The target is a TIGR04076 family protein from Archaeoglobales, or possibly one domain of it.

Target sequence: MRLCITVEKVEGTCAAGYKKGDSFYFENFLVKSEIPVCIHALSAMQNIIYALSHGINPLGTEKVYVRCPDPGGSLGAGSVLFKINIESVVDD

Starting nanobody, numbered sequentially along the chain: QVQLVESGGGLVQPGGSLRLSCAASGSIVKYRHHGWYRQAPGKQRELVAHITNGGGTNYADSVKGRFTISRDNAKNTVYLQMNSLKPEDTAVYYCNENEPVYDYGLGRLTPLGESWGQGTQVTVSS

Computed backbone of the complex, before any changes:
């Protein structure tokens, strides 16, 4: 079992360069990513990720969405909407 | 798609009671936030009662102590119990549902999207 954190939507500009569909993972207490992971995004989600990894959705929602403000380009803030899914590890 | 169907409206005498129902399909009510709104002729739509996915409720001052919002998760239905009705409660009543998202910048749940029912008329008249 792992958690998949996916960019669902980007509003404005994103200093980290995230685009819809970008993903990183949480498995065995480690973040695994082919892309840079924004520390503000991790800070926004870490307690939710910890609860989800133990089978608890602390938001009481069906789908787990987190909106995180992200520094925009030259004009300031954008925002990034993340979706967090539980994935079964179906390997090999 | 989320669909909300209100029922239970009608004509009632002052002091009477009605229970409005909002049946949801395409969503699971226990995970979402719901509100009852009303709009009287010539007036703007106003919030009457709100219930969070955690069960927290909030009411407009004009209805506190008379109206109760609740839900039945097994029936996927949200209710508004309206007691001690007054002519001023005459309006079209609308059910609203929104999908909450955690907003880290604000430190709270905020709406991601919302759906509305078609409305049901409540008339309080002698």
């Amino acid at each position: 079992m792992r958690l998949c954190i996916t960019v669902e939507k980007v509003e404005g500009t994103c200093a980290a360069g995230y685009k819809k569909g970008d993903s990183f993972y949480f498995e065995n207490f480690l973040v695994k990513s082919e892309i840079p992971v924004c520390i503000h995004a991790l800070s926004a989600m870490q307690n939710i990720i910890y609860a989800l990894s133990h089978g608890i959705n602390p938001l009481g929602t069906e789908k787990v969405y987190v909106r995180c403000p992200d520094p925009g380009g030259s004009l300031g803030a954008g925002s990034v909407l993340f979706k967090i899914n539980i994935e079964s590890v179906v390997d090999d | 798609q989320v669909q909300l169907v209100e029922s239970g409206g009608g004509l009632v005498q002052p002091g009477g009671s009605l229970r409005l129902s909002c049946a949801a399909s395409g969503s699971i009510v226990k995970y979402r936030h719901h509100g009852w709104y009303r709009q009287a002729p010539g007036k703007q739509r106003e919030l009457v009662a709100h219930i969070t996915n955690g069960g927290g409720t909030n009411y407009a001052d004009s209805v506190k102590g008379r109206f109760t919002i609740s839900r039945d998760n097994a029936k996927n239905t949200v209710y508004l119990q309206m007691n001690s009705l007054k002519p001023e409660d005459t309006a079209v009543y609308y059910c609203n549902e929104n999908e909450p998202v955690y907003d880290y910048g604000l430190g709270r749940l905020t709406p991601l999207g919302e759906s509305w029912g078609q409305g049901t008329q409540v008339t309080v008249s002698s």

No experiment stands behind the structures or binding outcomes that follow; all are computed predictions.

## Y31H/Y104S/L112Q

Would Y31H/Y104S/L112Q be a step backward for the starting nanobody, our first template? Yes, predicted binding worsens. In the template, Tyr31 of CDR1 rests against the target's Thr61 and Glu62. In CDR3, Tyr104 covers target Ser43, Ala44 and Pro69, while Leu112 lies against target Tyr65. The replacements are more polar and probably bury less greasy surface, but the mutant has no reliable pose, and we cannot single out one mutation.

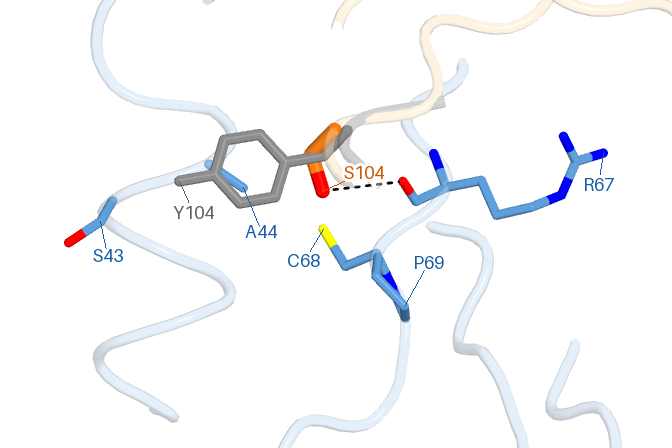
Y104S near target Ser43, Ala44, Arg67 and Pro69, with the old side chain gray, the new one orange and target residues blue. In every panel, a dashed line is a polar contact in that particular model; a bond that most other predictions lack is treated as absent in the text.

## Y102E/Y104N/L112V

Does binding rise after Y102E/Y104N/L112V? No, it is predicted to fall. The binder's Tyr102 touches target Ile48, Leu59 and Val66, and its backbone hydrogen-bonds to target Tyr65 and Arg67, like an extra strand along a sheet. Glutamate would bring a charge to that hydrophobic patch, while Asn104 and Val112 shrink two other contact residues. Any of these could contribute, and no trustworthy pose emerges to tell us which.

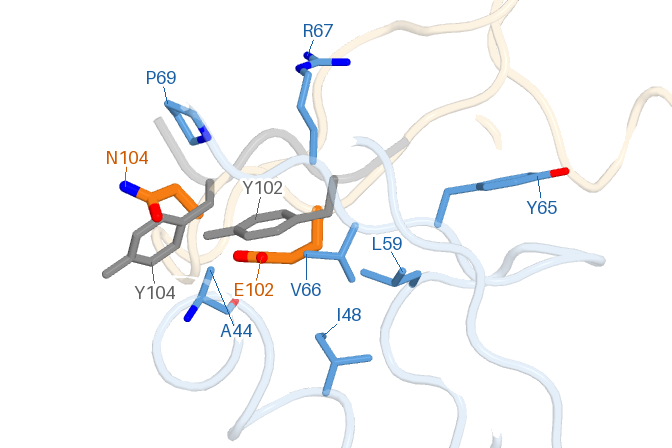
Y102E and Y104N with target Ala44, Ile48, Leu59, Val66 and Pro69.

## Y31N/V101I/D103Q

Should Y31N/V101I/D103Q go into an affinity-maturation round? No, it is expected to undermine binding. In CDR3, Val101 sits against the target strand from Tyr65 to Arg67, and Asp103 forms a salt bridge with target Arg67. Glutamine gives up that charge, isoleucine needs more room, and asparagine removes the ring at binder position 31. With the mutant's placement uncertain, these remain possible causes.

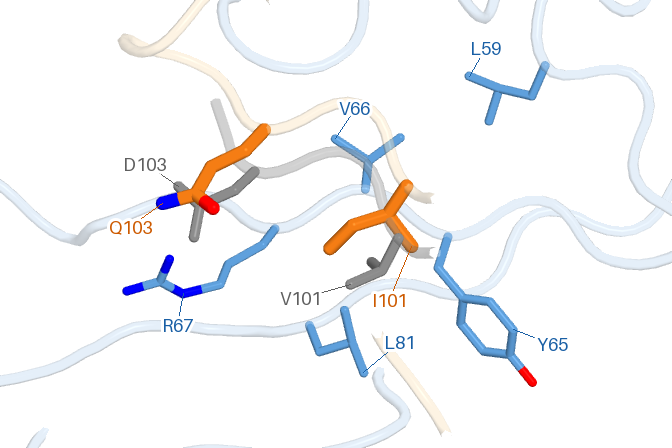
V101I and D103Q beside target Tyr65, Val66 and Arg67.

## Y31W

What does Y31W do to the bound state? The prediction is that it destabilises it. Tryptophan keeps an aromatic ring where the binder's Tyr31 meets target Thr61 and Glu62, yet no convincing complex forms in the model. Being aromatic is apparently not enough: this target loop may suit tyrosine's smaller ring or its hydroxyl.

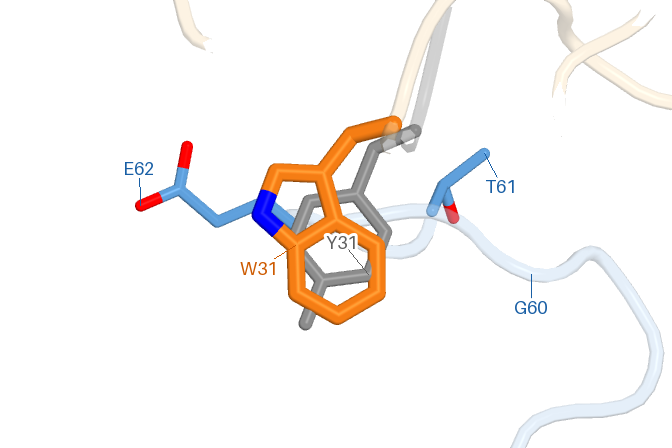
Y31W next to target Gly60, Thr61 and Glu62.

## I28T/H33F/Y104I

How does I28T/H33F/Y104I affect the binder's recognition of the target? Predicted recognition improves greatly, and this mutant becomes the template. In CDR1, Thr28 only grazes target Glu62, as isoleucine did, and position 33 has no lasting target contact before or after. Ile104 keeps the backbone hydrogen bond to target Arg67 and the contact with Ala44, but trades Ser43 and Pro69 for Val66, Arg67 and Cys68.

Elsewhere, the binder's Leu109 gains contact with target Leu59, its Arg32 comes near the like-charged target Lys63, and its Asp103 lies less closely against Arg67 while keeping the salt bridge. A compact, branched side chain at 104 may fit better between the target's helix and strand, but the three mutations arrive together and share the credit.

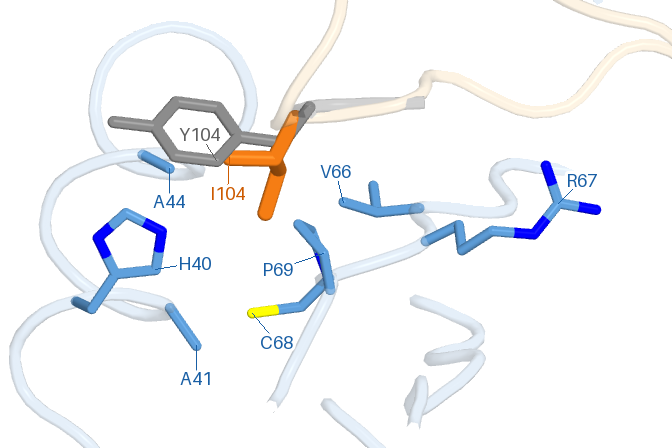
Y104I among target Ala44, Val66, Arg67, Cys68 and Pro69.

## D103F

If the template acquires D103F, which way does binding move? Sharply downward, the prediction says. The binder's Asp103 pairs with target Arg67, and although phenylalanine can stack against an arginine, it cannot balance the charge. The mutant finds no dependable pose, which suggests that the salt bridge matters.

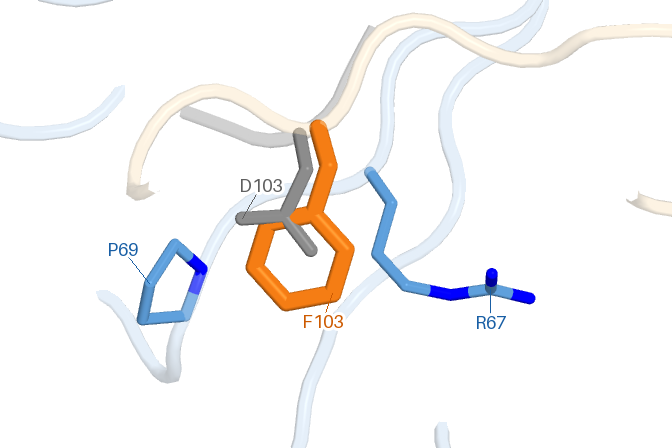
D103F beside target Arg67 and Pro69.

## P111Y

Would P111Y set this binder back? Yes, modelled binding worsens. Pro111 in CDR3 only brushes target Arg67, and tyrosine does no more. However, the salt bridge from binder Asp103 to Arg67 disappears, and easing the like-charge encounter between binder Arg32 and target Lys63 evidently does not compensate. Proline restricts the backbone, so it may help hold the loop in a shape that positions Asp103.

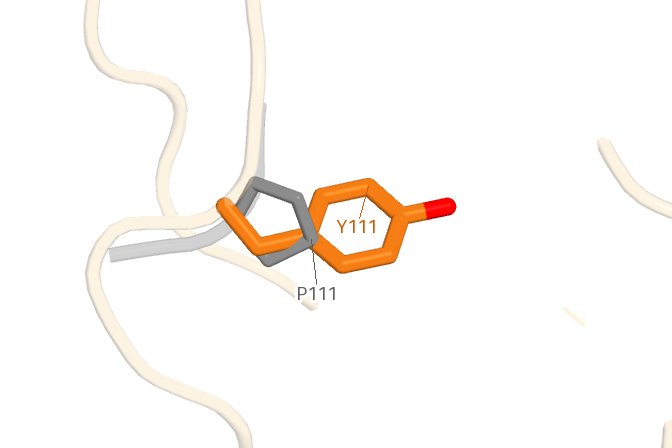
P111Y, with no target residue close enough to be drawn.

## Y31N/N53R/I104V

Is binding any higher after Y31N/N53R/I104V? No, it is predicted to fall steeply. Asn53 in CDR2 hydrogen-bonds to the backbone of target Leu59 and Gly60, a short reach that a long arginine may not reproduce. Valine trims the side chain at binder position 104, and Tyr31 again loses its ring. The model cannot place this mutant with confidence, so the blame stays undivided.

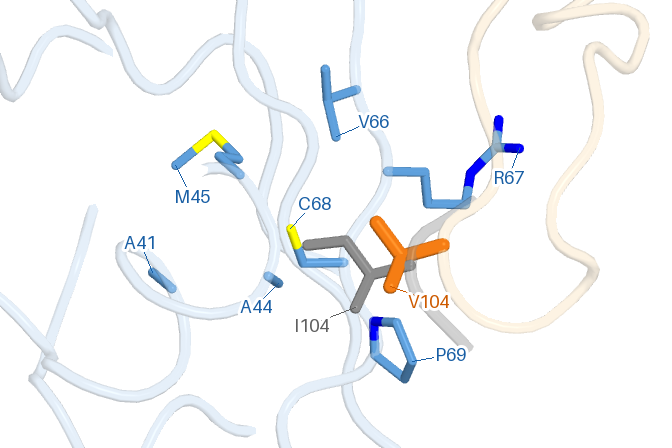
I104V with target Ala44, Val66, Arg67, Cys68 and Pro69.

## V101F

Does V101F belong in an affinity-maturation round? No, it looks very damaging to predicted binding. Like valine, the binder's Phe101 touches target Tyr65 and Arg67, but it gives up Val66 and reaches Leu81 instead. Its neighbour Pro100 also loses contact with target Thr61. The larger ring probably pushes this stretch of CDR3 out of its close fit.

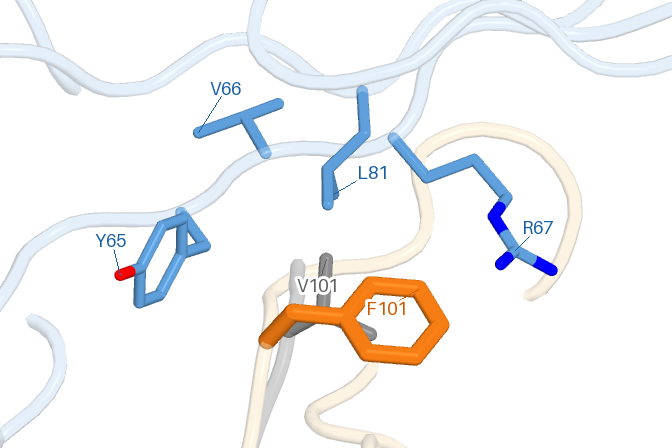
V101F against target Tyr65, Val66, Arg67 and Leu81.

## P100E

How would you characterise the impact of P100E on the bound state? It is strongly destabilised in the model, with no credible pose remaining. Pro100 in CDR3 leans on target Thr61. Glutamate replaces that nonpolar contact with a negative charge, next to the binder's own Glu99 and close to the target loop carrying Glu62. Both lost packing and repulsion could be at work.

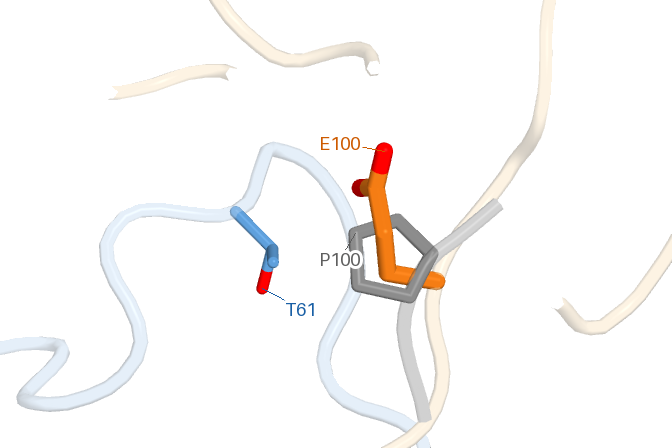
P100E beside target Thr61.

## Y31E/N53S/P111L

What happens to recognition with Y31E/N53S/P111L? It is predicted to suffer badly. Glutamate at binder position 31 would face the like-charged target Glu62. Ser53 may be too short for asparagine's hydrogen bonds to the target backbone, and Leu111 removes proline's restraint on CDR3. These are inferences from the template, since the mutant's own pose is unreliable.

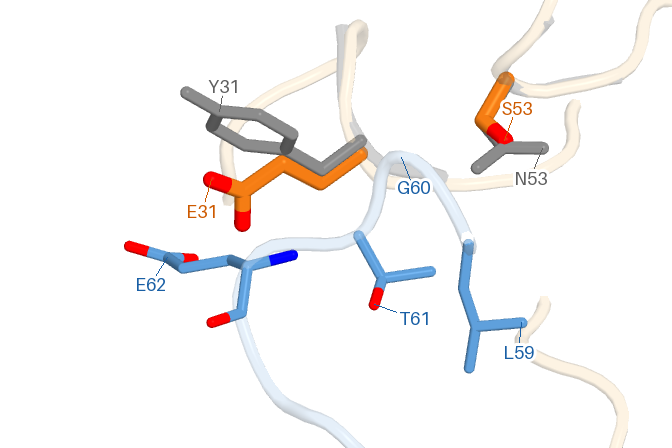
N53S and Y31E, with the mutant laid onto the template's pose, near target Leu59, Gly60, Thr61 and Glu62.

## V101W

Suppose the template takes on V101W: where does binding go? Far downward, most likely, according to the prediction. Tryptophan is bulkier still than phenylalanine, and this time no settled pose appears. The simplest reading is that the binder's Val101 has little spare room against target Tyr65, Val66 and Arg67.

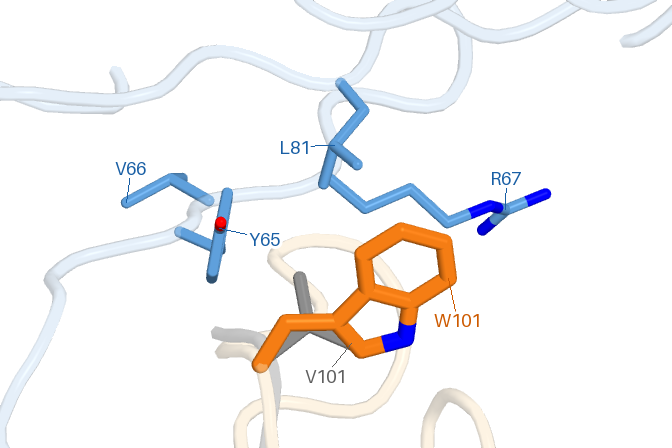
V101W with target Tyr65, Val66, Arg67 and Leu81.

## Y102L

Would Y102L be a step backward? No, in predicted binding it is more like standing still, and the template keeps tyrosine. The binder's Leu102 loses target Ile48 but retains Leu59, Val66 and the backbone hydrogen bonds to Tyr65 and Arg67. Meanwhile, binder Val101 picks up target Leu81, and binder Ile104 picks up Pro69. Hydrophobic contact and backbone pairing seem to matter more here than the ring itself.

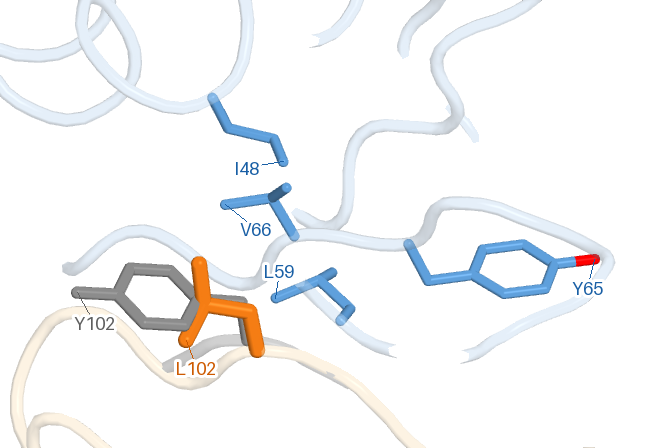
Y102L among target Ile48, Leu59, Tyr65 and Val66.

## P100L

Does binding rise after P100L? Yes, it is predicted to rise, and this mutant becomes the template. The binder's Leu100 meets target Thr61, as proline did, but the charges around it rearrange. Binder Arg32 leaves target Lys63 and forms a salt bridge with Glu62. Less favourably, binder Glu99 loses contact with target Tyr65 and also approaches Glu62. Leucine may preserve the nonpolar contact while letting the loops settle into a better overall charge pairing.

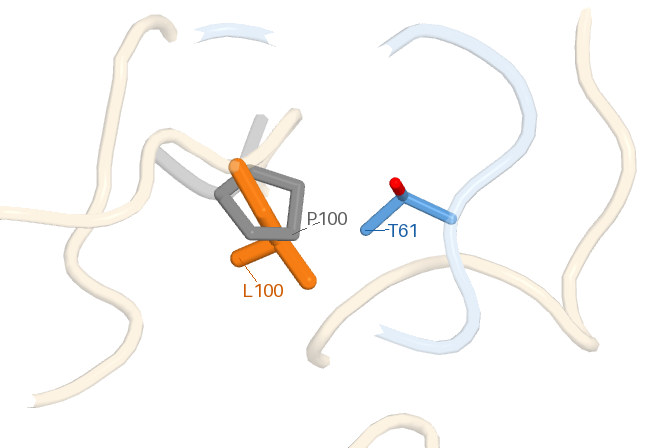
P100L beside target Thr61.

## L100G

Should L100G go forward into affinity maturation? No, it is expected to weaken binding severely. Without a side chain, the binder's Gly100 only skims target Thr61 and Tyr65. Binder Glu99 gains a salt bridge with target Lys63, but binder Arg32 returns to that lysine's vicinity too. Proline, leucine, glutamate and glycine together suggest that position 100 needs a nonpolar side chain against Thr61, and that flexibility alone does not help.

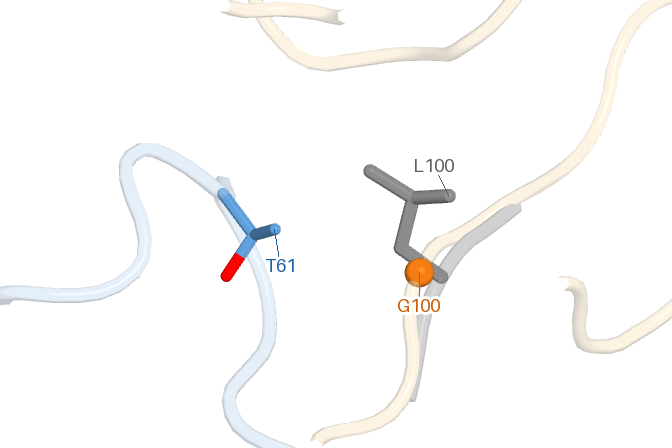
L100G next to target Thr61.

## Y31H/R32V/V101L

What is the impact of Y31H/R32V/V101L on the bound state? The model finds it greatly destabilised and offers no firm pose. Val32 cannot form arginine's salt bridge with target Glu62, His31 offers a smaller ring to target Thr61 and Glu62, and Leu101 adds bulk against the target strand. Each is a plausible cost, though this mutant cannot separate them.

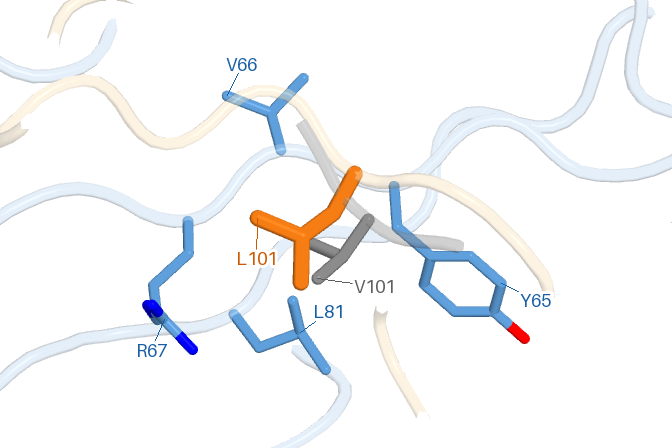
V101L with target Tyr65, Val66, Arg67 and Leu81.

## What the target asks of a binder

The best design carries I28T/H33F/Y104I together with P100L. Its predicted binding is far better than that of the starting nanobody, and its modelled interface is moderately confident.

Final sequence: QVQLVESGGGLVQPGGSLRLSCAASGSTVKYRFHGWYRQAPGKQRELVAHITNGGGTNYADSVKGRFTISRDNAKNTVYLQMNSLKPEDTAVYYCNENELVYDIGLGRLTPLGESWGQGTQVTVSS

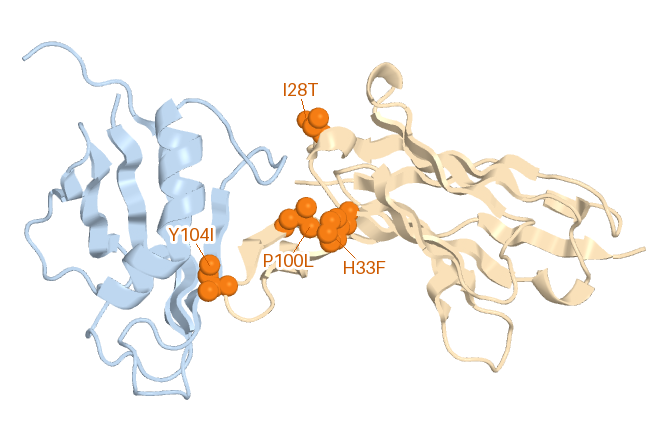
The whole final complex, with the target pale blue, the binder pale orange and side chains that differ from the start as orange spheres.

The predictions favour a CDR3 that pairs its backbone, at positions 102 and 104, with target Tyr65 and Arg67. Along it they favour leucine at 100 against target Thr61, a small valine at 101, tyrosine or leucine at 102, and aspartate at 103 for target Arg67. Isoleucine suits 104, although it was never tested alone. The binder's Leu109 and Leu112 add hydrophobic contact, and Pro111 seems to support the loop.

At the target loop from Leu59 to Glu62, the models favour keeping binder Tyr31, since every mutant that replaces it fares worse. Arg32 supplies a salt bridge there and Asn53 bonds to the target backbone, though both were changed only in combination. The predictions argue against large rings at 101, glutamate or glycine at 100, and any change that breaks the pairing of binder Asp103 with target Arg67.